The target is a bacterial polymerase beta nucleotidyltransferase domain-containing protein.

Target sequence: MADTQLIEKLRRAAAVFEGTGVLAAYAFGSRITGRPRPDSDCDVGYFRELSAAPDPLPFREEMRLADVLSQAAGVEVDLRDLSDAPLEARGRAVEEGVRLFSGDDVRRVGLERDLLARYHDYKDAFRHMHELRLRSGAGRRTH

Starting binder sequence: QNKYYYSKDGDPEAEDLLLKDIQSFPPNGSKRRIEKTLEKAYTIYGLITEESLERLIKRVRAQ

Here is the predicted structure of the unmutated complex.
């Protein structure tokens, strides 16, 4: 119930991203996939359209966007630029998150498909290595 | 305004203006949010030095 209201409020406010060079934005983290504490932040990540916005958003503009989203949501929003974030952070936000904004559906779909393909390859490789470590740790032999 | 944000020598007036501006978005923002925004000012935007960041973090925590 709280998550549904939170997402609805954020989606209405996400119009604030129009004209900023942001391609897409997602809510993620404990309020979306976990068990949030009552005062925990709401994580919102965004991707810039790099052909039009190769540089980070101006400092004051990002603060203004976070303020607008926080006021609309009724909780503090931790606004993060994911454009240059590690693959795991970008992939989790898109795969586990809820989309709040799309500035160009064609480009956004391309971003999601390319990112998720890379992210899934990464997770498969990481899980395989982790499983090997667990088996080695449980019955450890010198390698 | 903005020109004080670009002081890299740790000018106390520029630090005061930056902190005041951060605390306006939003008014009454948590210390955690203010600290995260200060970290961005250093790491992403290059608006302050590491020494200014350390001083500003201490001021926020002392409040």

All structures and outcomes described here are computed, and none rests on measured affinity.

## Design 1: Arg33Ala

Relative to the starting binder, Arg33Ala is predicted to bind worse. Arg33, on the binder's second helix, lies against the target's Ala66 and Glu76 and hydrogen-bonds to its Ser70. Alanine has neither the reach nor the polar tip for this, which may explain why the variant cannot be placed reliably.

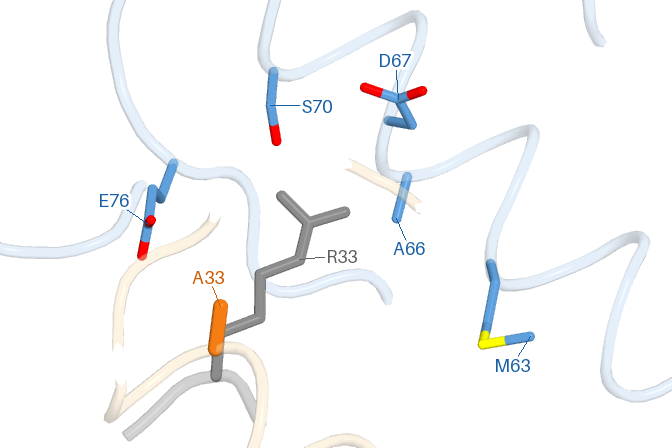
Arg33Ala near the target's Ala66, Ser70 and Glu76, with the old side chain gray, the new one orange and target residues blue. These views use one predicted model apiece and draw its polar contacts as dashes; the discussion ignores those that don't recur across predictions.

## Design 2: Tyr4Glu

The Tyr4Glu variant is predicted to bind more tightly than the starting binder. Neither residue at this position in the binder's N-terminal loop touches the target consistently, so the contacts do not explain the gain. The mutation is carried forward.

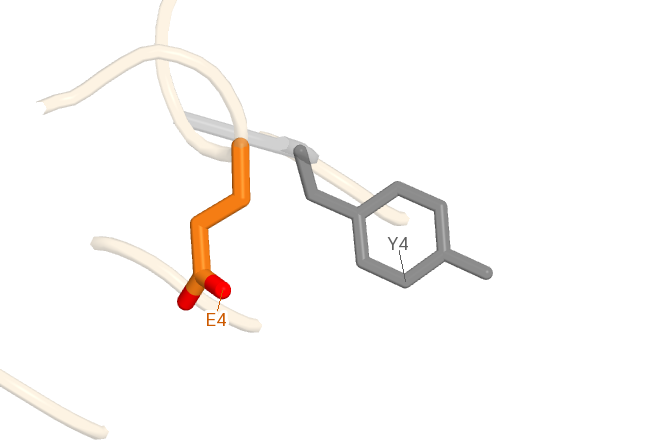
Tyr4Glu, with the old binder superposed on the new pose and no target residue close enough to draw.

## Design 3: Ser30Ala

The model suggests that Ser30Ala leaves affinity far lower than in the best design so far. Ser30, in the loop between the binder's helices, hydrogen-bonds to the target's Glu76 through both backbone and side chain. Alanine removes only the hydroxyl, yet the binding mode becomes uncertain, suggesting that this group helps anchor the loop.

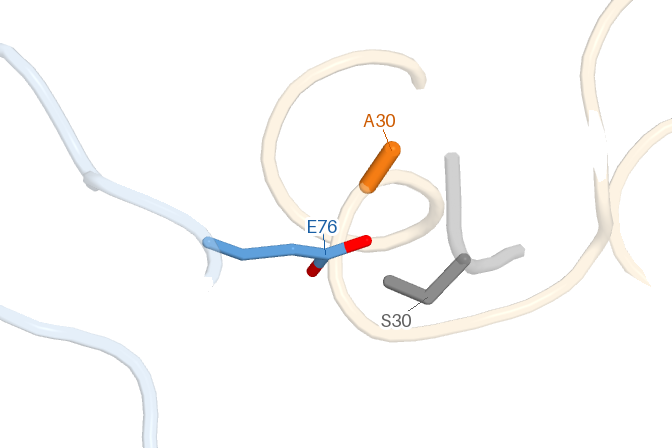
Ser30Ala beside the target's Glu76, superposed on the earlier pose.

## Design 4: Lys40Glu

The Lys40Glu variant shows much poorer predicted binding. From the binder's second helix, Lys40 forms a salt bridge with the target's Glu62 and a hydrogen bond to the backbone of its Leu79. No dependable complex emerges with glutamate, which cannot donate that bond and probably repels Glu62.

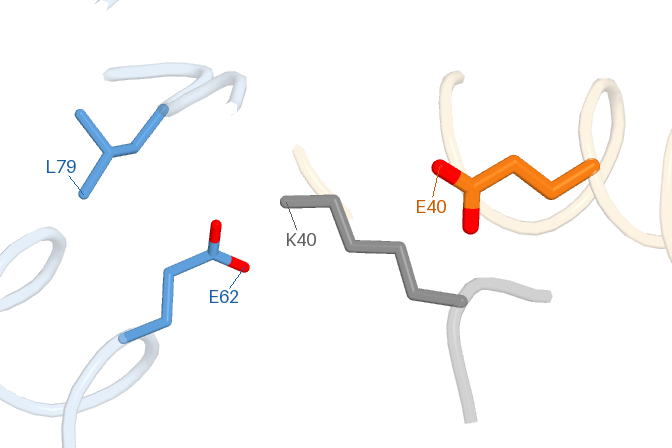
Lys40Glu near the target's Glu62 and Leu79, superposed on the earlier pose.

## Design 5: Leu18Gly, Phe25Tyr, Tyr45Asp and Leu47Ala

Together, Leu18Gly, Phe25Tyr, Tyr45Asp and Leu47Ala rank far below the best design so far, with no reliable pose. The binder's Leu18, Tyr45 and Leu47 all contact the target's Phe59, while its Phe25 rests on the target's Met63, Arg64 and Asp67. Stripping nonpolar surface from around Phe59 is a plausible cause, although no mutation can be singled out.

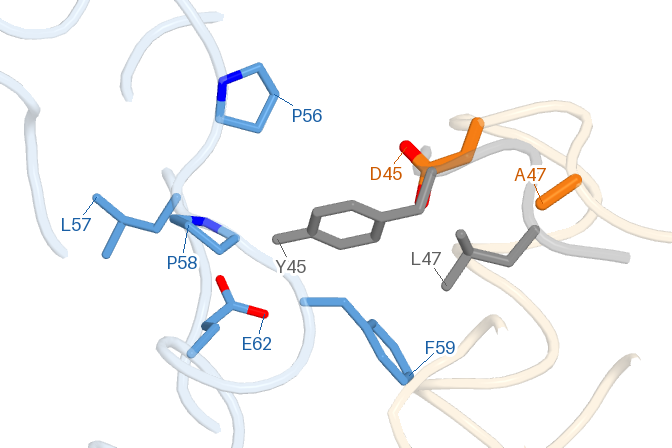
Tyr45Asp and Leu47Ala near target residues Pro56 to Phe59, superposed on the earlier pose.

## Design 6: Leu18Ala, Ile22Phe, Phe25Leu and Arg33Gln

With Leu18Ala, Ile22Phe, Phe25Leu and Arg33Gln, the complex is predicted to be much weaker, and its geometry is uncertain. The first three reshape the face of the binder's first helix that covers the target's Phe59 and Met63. The fourth removes a positive charge beside the target's Glu76. Either poorer packing or the lost charge could be responsible.

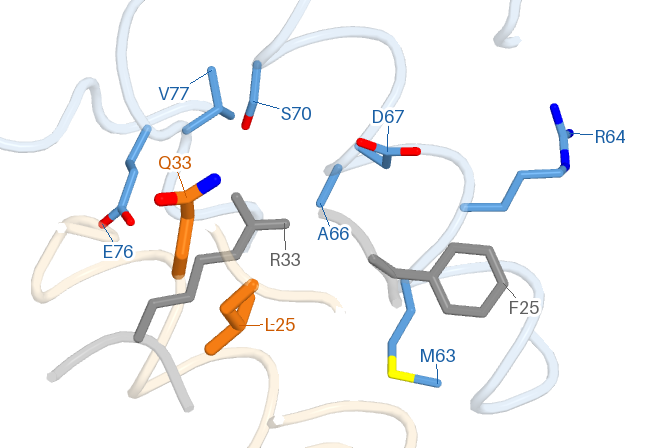
Phe25Leu and Arg33Gln near the target's Met63, Asp67, Ser70 and Glu76, superposed on the earlier pose.

## Design 7: Leu18Tyr, Pro26Arg, Ala41Ser and Leu47Val

The model suggests that Leu18Tyr, Pro26Arg, Ala41Ser and Leu47Val lower affinity sharply, and it finds no convincing pose. The binder's Pro26 only grazes the target's Asp67, but the other three original residues all meet the target's Phe59. Changing their size and polarity at once may spoil the fit around that ring.

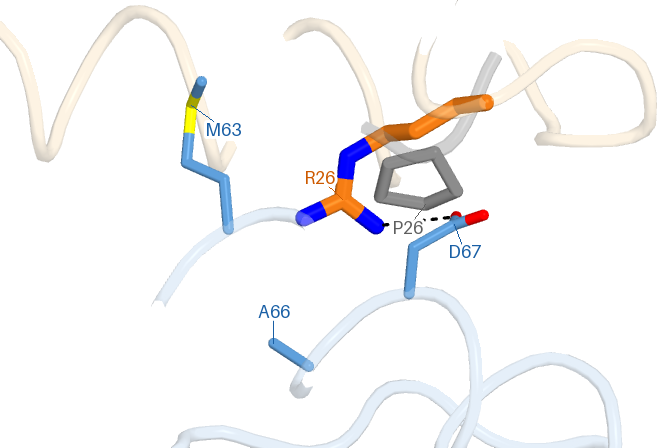
Pro26Arg near the target's Met63, Ala66 and Asp67.

## Design 8: Leu18Lys, Ile22Leu, Phe25Tyr and Ser30Asp

The variant carrying Leu18Lys, Ile22Leu, Phe25Tyr and Ser30Asp shows far poorer predicted binding and no trustworthy placement. In the earlier pose, the binder's Lys18 would bring a charge to the target's Phe59, and its Asp30 would face the like-charged Glu76. Both look unfavorable, but their effects cannot be separated from the two milder changes over the target's Met63.

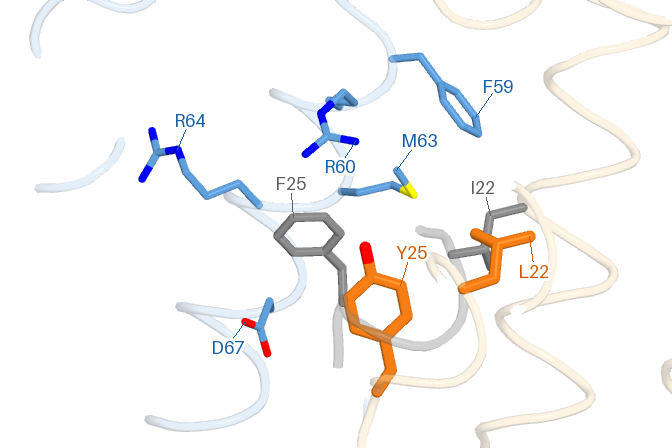
Phe25Tyr and Ile22Leu near the target's Phe59, Met63 and Arg64, superposed on the earlier pose.

## Design 9: Leu18Ile

Compared with the best design so far, Leu18Ile is predicted to bind far worse. Leu18 reaches the target's Phe59 from the binder's first helix. Isoleucine has the same size and hydrophobicity but branches nearer the backbone, and the pose becomes doubtful. Shape therefore seems to matter here as well as nonpolar character.

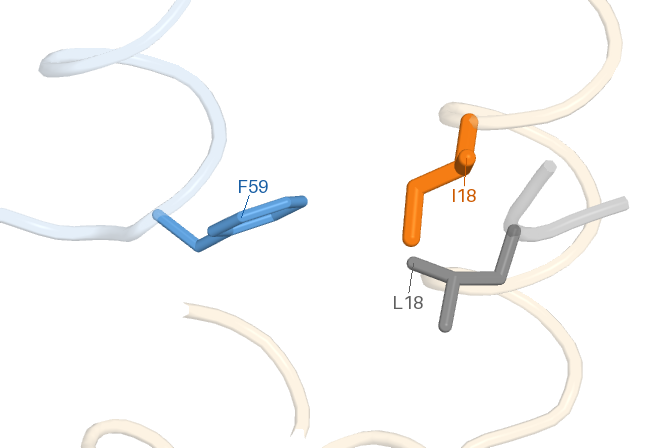
Leu18Ile beside the target's Phe59.

## Design 10: Asp21Lys

The Asp21Lys complex is predicted to hold together much less tightly. Asp21, on the binder's first helix, forms a salt bridge with the target's Arg60. Lysine would turn that attraction into repulsion, a likely reason why no well-defined complex is found.

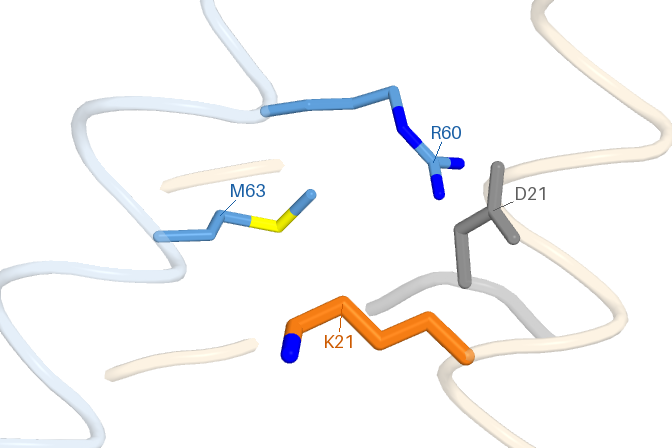
Asp21Lys near the target's Arg60 and Met63, superposed on the earlier pose.

## Design 11: Tyr45Glu

The model suggests that Tyr45Glu leaves affinity far lower than before, with the pose unresolved. Tyr45, at the end of the binder's second helix, lies against the target's Pro56, Pro58 and Phe59 and hydrogen-bonds to the backbone of its Leu57. Glutamate offers a charge to this largely nonpolar patch and probably replaces neither interaction.

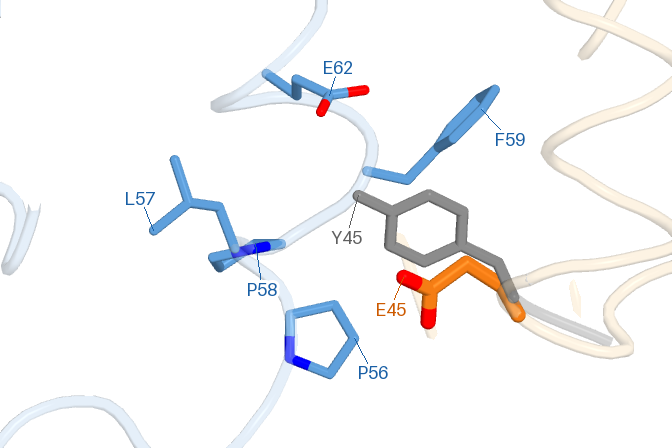
Tyr45Glu near target residues Pro56 to Phe59, superposed on the earlier pose.

## Design 12: Tyr45Ile

The Tyr45Ile variant shows much poorer predicted binding, again without a reliable pose. Isoleucine is hydrophobic, but it is shorter than tyrosine and cannot hydrogen-bond through its side chain to the target's Leu57. Together with the glutamate result, this suggests that the site needs the ring, the hydroxyl or both.

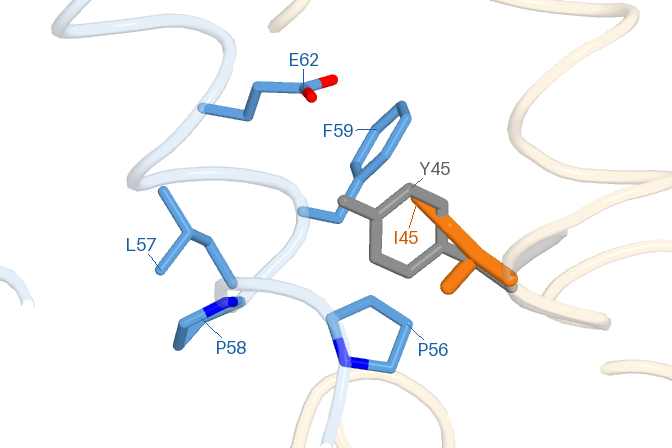
Tyr45Ile near target residues Pro56 to Phe59, superposed on the earlier pose.

## Design 13: Arg33Lys

Against the best design so far, Arg33Lys is predicted to bind better. The binder gives up arginine's contacts with the target's Ser70 and Glu76, and lysine instead hydrogen-bonds to the backbone of the target's Val77. Elsewhere, the binder's Tyr5 gains contact with the target's Phe59. Unlike alanine, lysine retains length and charge, and its compact tip may suit this site better than arginine's. It joins Tyr4Glu.

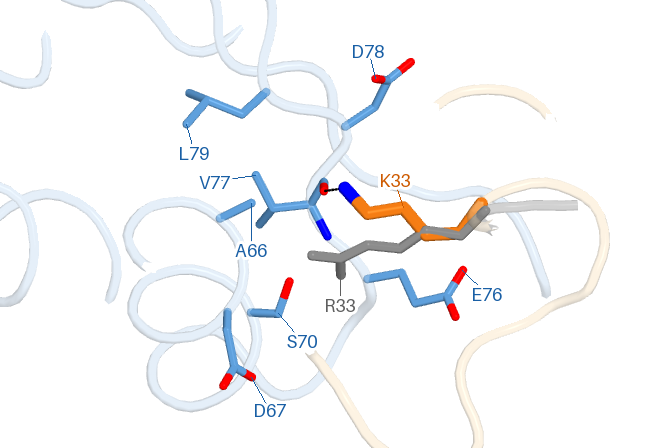
Arg33Lys near the target's Ser70, Glu76 and Val77.

## Design 14: Gln1Ile, Phe25Lys, Ser30Tyr and Ala41Val

With Gln1Ile, Phe25Lys, Ser30Tyr and Ala41Val, the complex is predicted to be far weaker and cannot be modelled with confidence. The binder's Gln1 had touched the target's Pro58. Lys25 would bring positive charge near the target's Arg60 and Arg64, while Tyr30 and Val41 would add bulk beside its Glu76 and Phe59, respectively. Any of these changes could contribute.

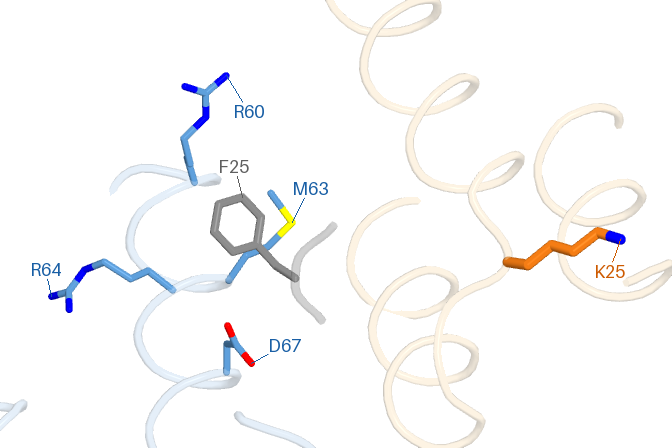
Phe25Lys near the target's Arg60, Met63, Arg64 and Asp67, superposed on the earlier pose.

## Design 15: Phe25Ile, Pro26Met, Gly29Ala and Thr37Tyr

The model suggests that Phe25Ile, Pro26Met, Gly29Ala and Thr37Tyr together raise affinity. The binder's Ile25 keeps phenylalanine's contacts with the target's Arg60, Met63 and Arg64 but loses Asp67. In the adjoining loop, Met26 rests on the target's Met63 where proline only brushed Asp67, and Ala29, like glycine, hardly meets Glu76. On the second helix, Tyr37 retains threonine's contacts with the target's Phe59 and Met63 and adds a hydrogen bond to its Glu62.

The binder's Lys33 also gains a hydrogen bond to the target's Ser70 and contact with its Glu76, while the binder's Lys36 settles against the target's Asp78. Fuller coverage of Met63 and the new polar bonds may explain the gain, but the credit belongs to the set. All four mutations are carried forward.

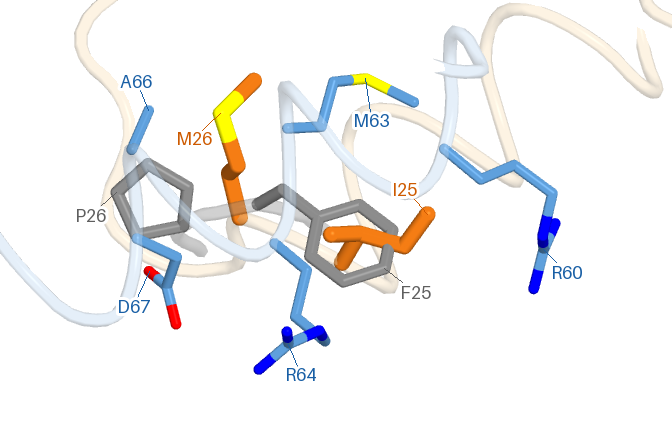
Phe25Ile and Pro26Met near the target's Arg60, Met63, Arg64 and Asp67.

## Design 16: Ala41Val

The Ala41Val variant shows far poorer predicted binding than the best design so far. Valine, on the binder's second helix, still touches the target's Phe59, but the binder's Leu47 loses that contact and its Tyr37 no longer hydrogen-bonds to the target's Glu62. The extra methyl groups appear to crowd a snug site and displace neighboring contacts.

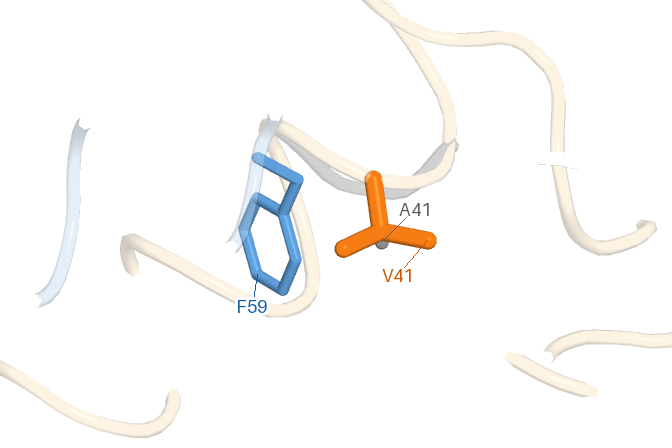
Ala41Val beside the target's Phe59.

## Design 17: Leu18Arg

Relative to the best design so far, Leu18Arg is predicted to bind worse. Arginine gives up leucine's contact with the target's Phe59 and finds no lasting partner. The binder's Tyr37 still touches the target's Glu62 but loses its hydrogen bond. As with isoleucine, the replacement probably fails to reproduce leucine's fit against the ring.

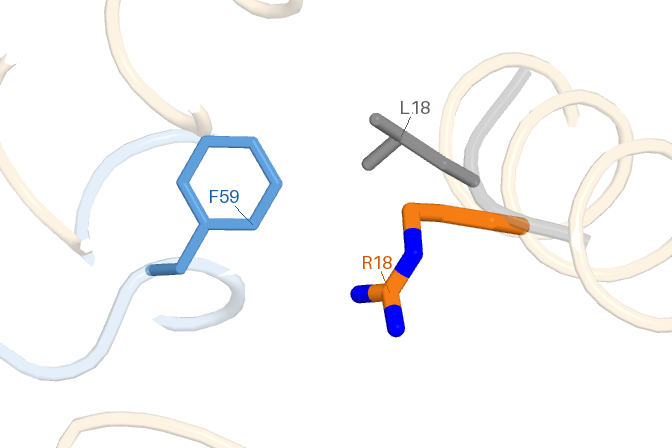
Leu18Arg near the target's Phe59.

## What the target asks of a binder

The best design overall is design 15, which carries Tyr4Glu, Phe25Ile, Pro26Met, Gly29Ala, Arg33Lys and Thr37Tyr. It has a confidently modelled interface and is predicted to bind far better than the starting binder.

Final binder sequence: QNKEYYSKDGDPEAEDLLLKDIQSIMPNASKRKIEKYLEKAYTIYGLITEESLERLIKRVRAQ

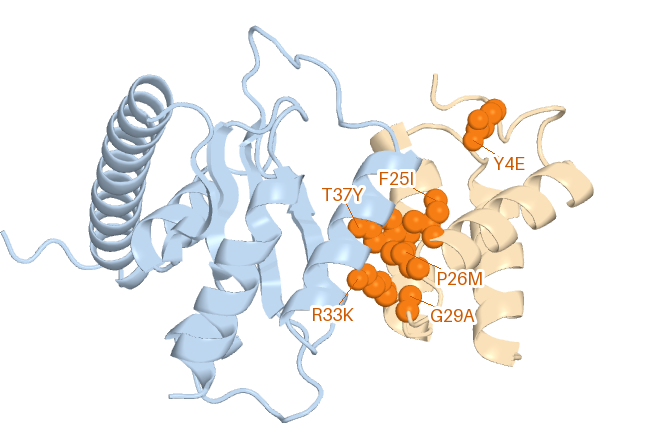
The final complex, with the target pale blue, the binder pale orange and side chains that differ from the start as orange spheres.

The predictions favor a closely fitted nonpolar surface around the target's Phe59 and Met63. On the binder, this means leucine at 18, a small alanine at 41 and tyrosine at 45, supported by Ile22 and Leu47, which were never varied alone. Ile25, Met26 and Tyr37 are favored as part of a group.

Around this core, the predictions favor complementary polar residues: the binder's Asp21 opposite the target's Arg60, Ser30 at Glu76, Lys33 near Ser70 and Val77, and Lys40 between Glu62 and the Leu79 backbone. They disfavor reversing the charge at binder positions 21 or 40, trimming 30 or 33 to alanine, and placing charged or ill-fitting side chains against Phe59, where even a conservative substitution can be costly.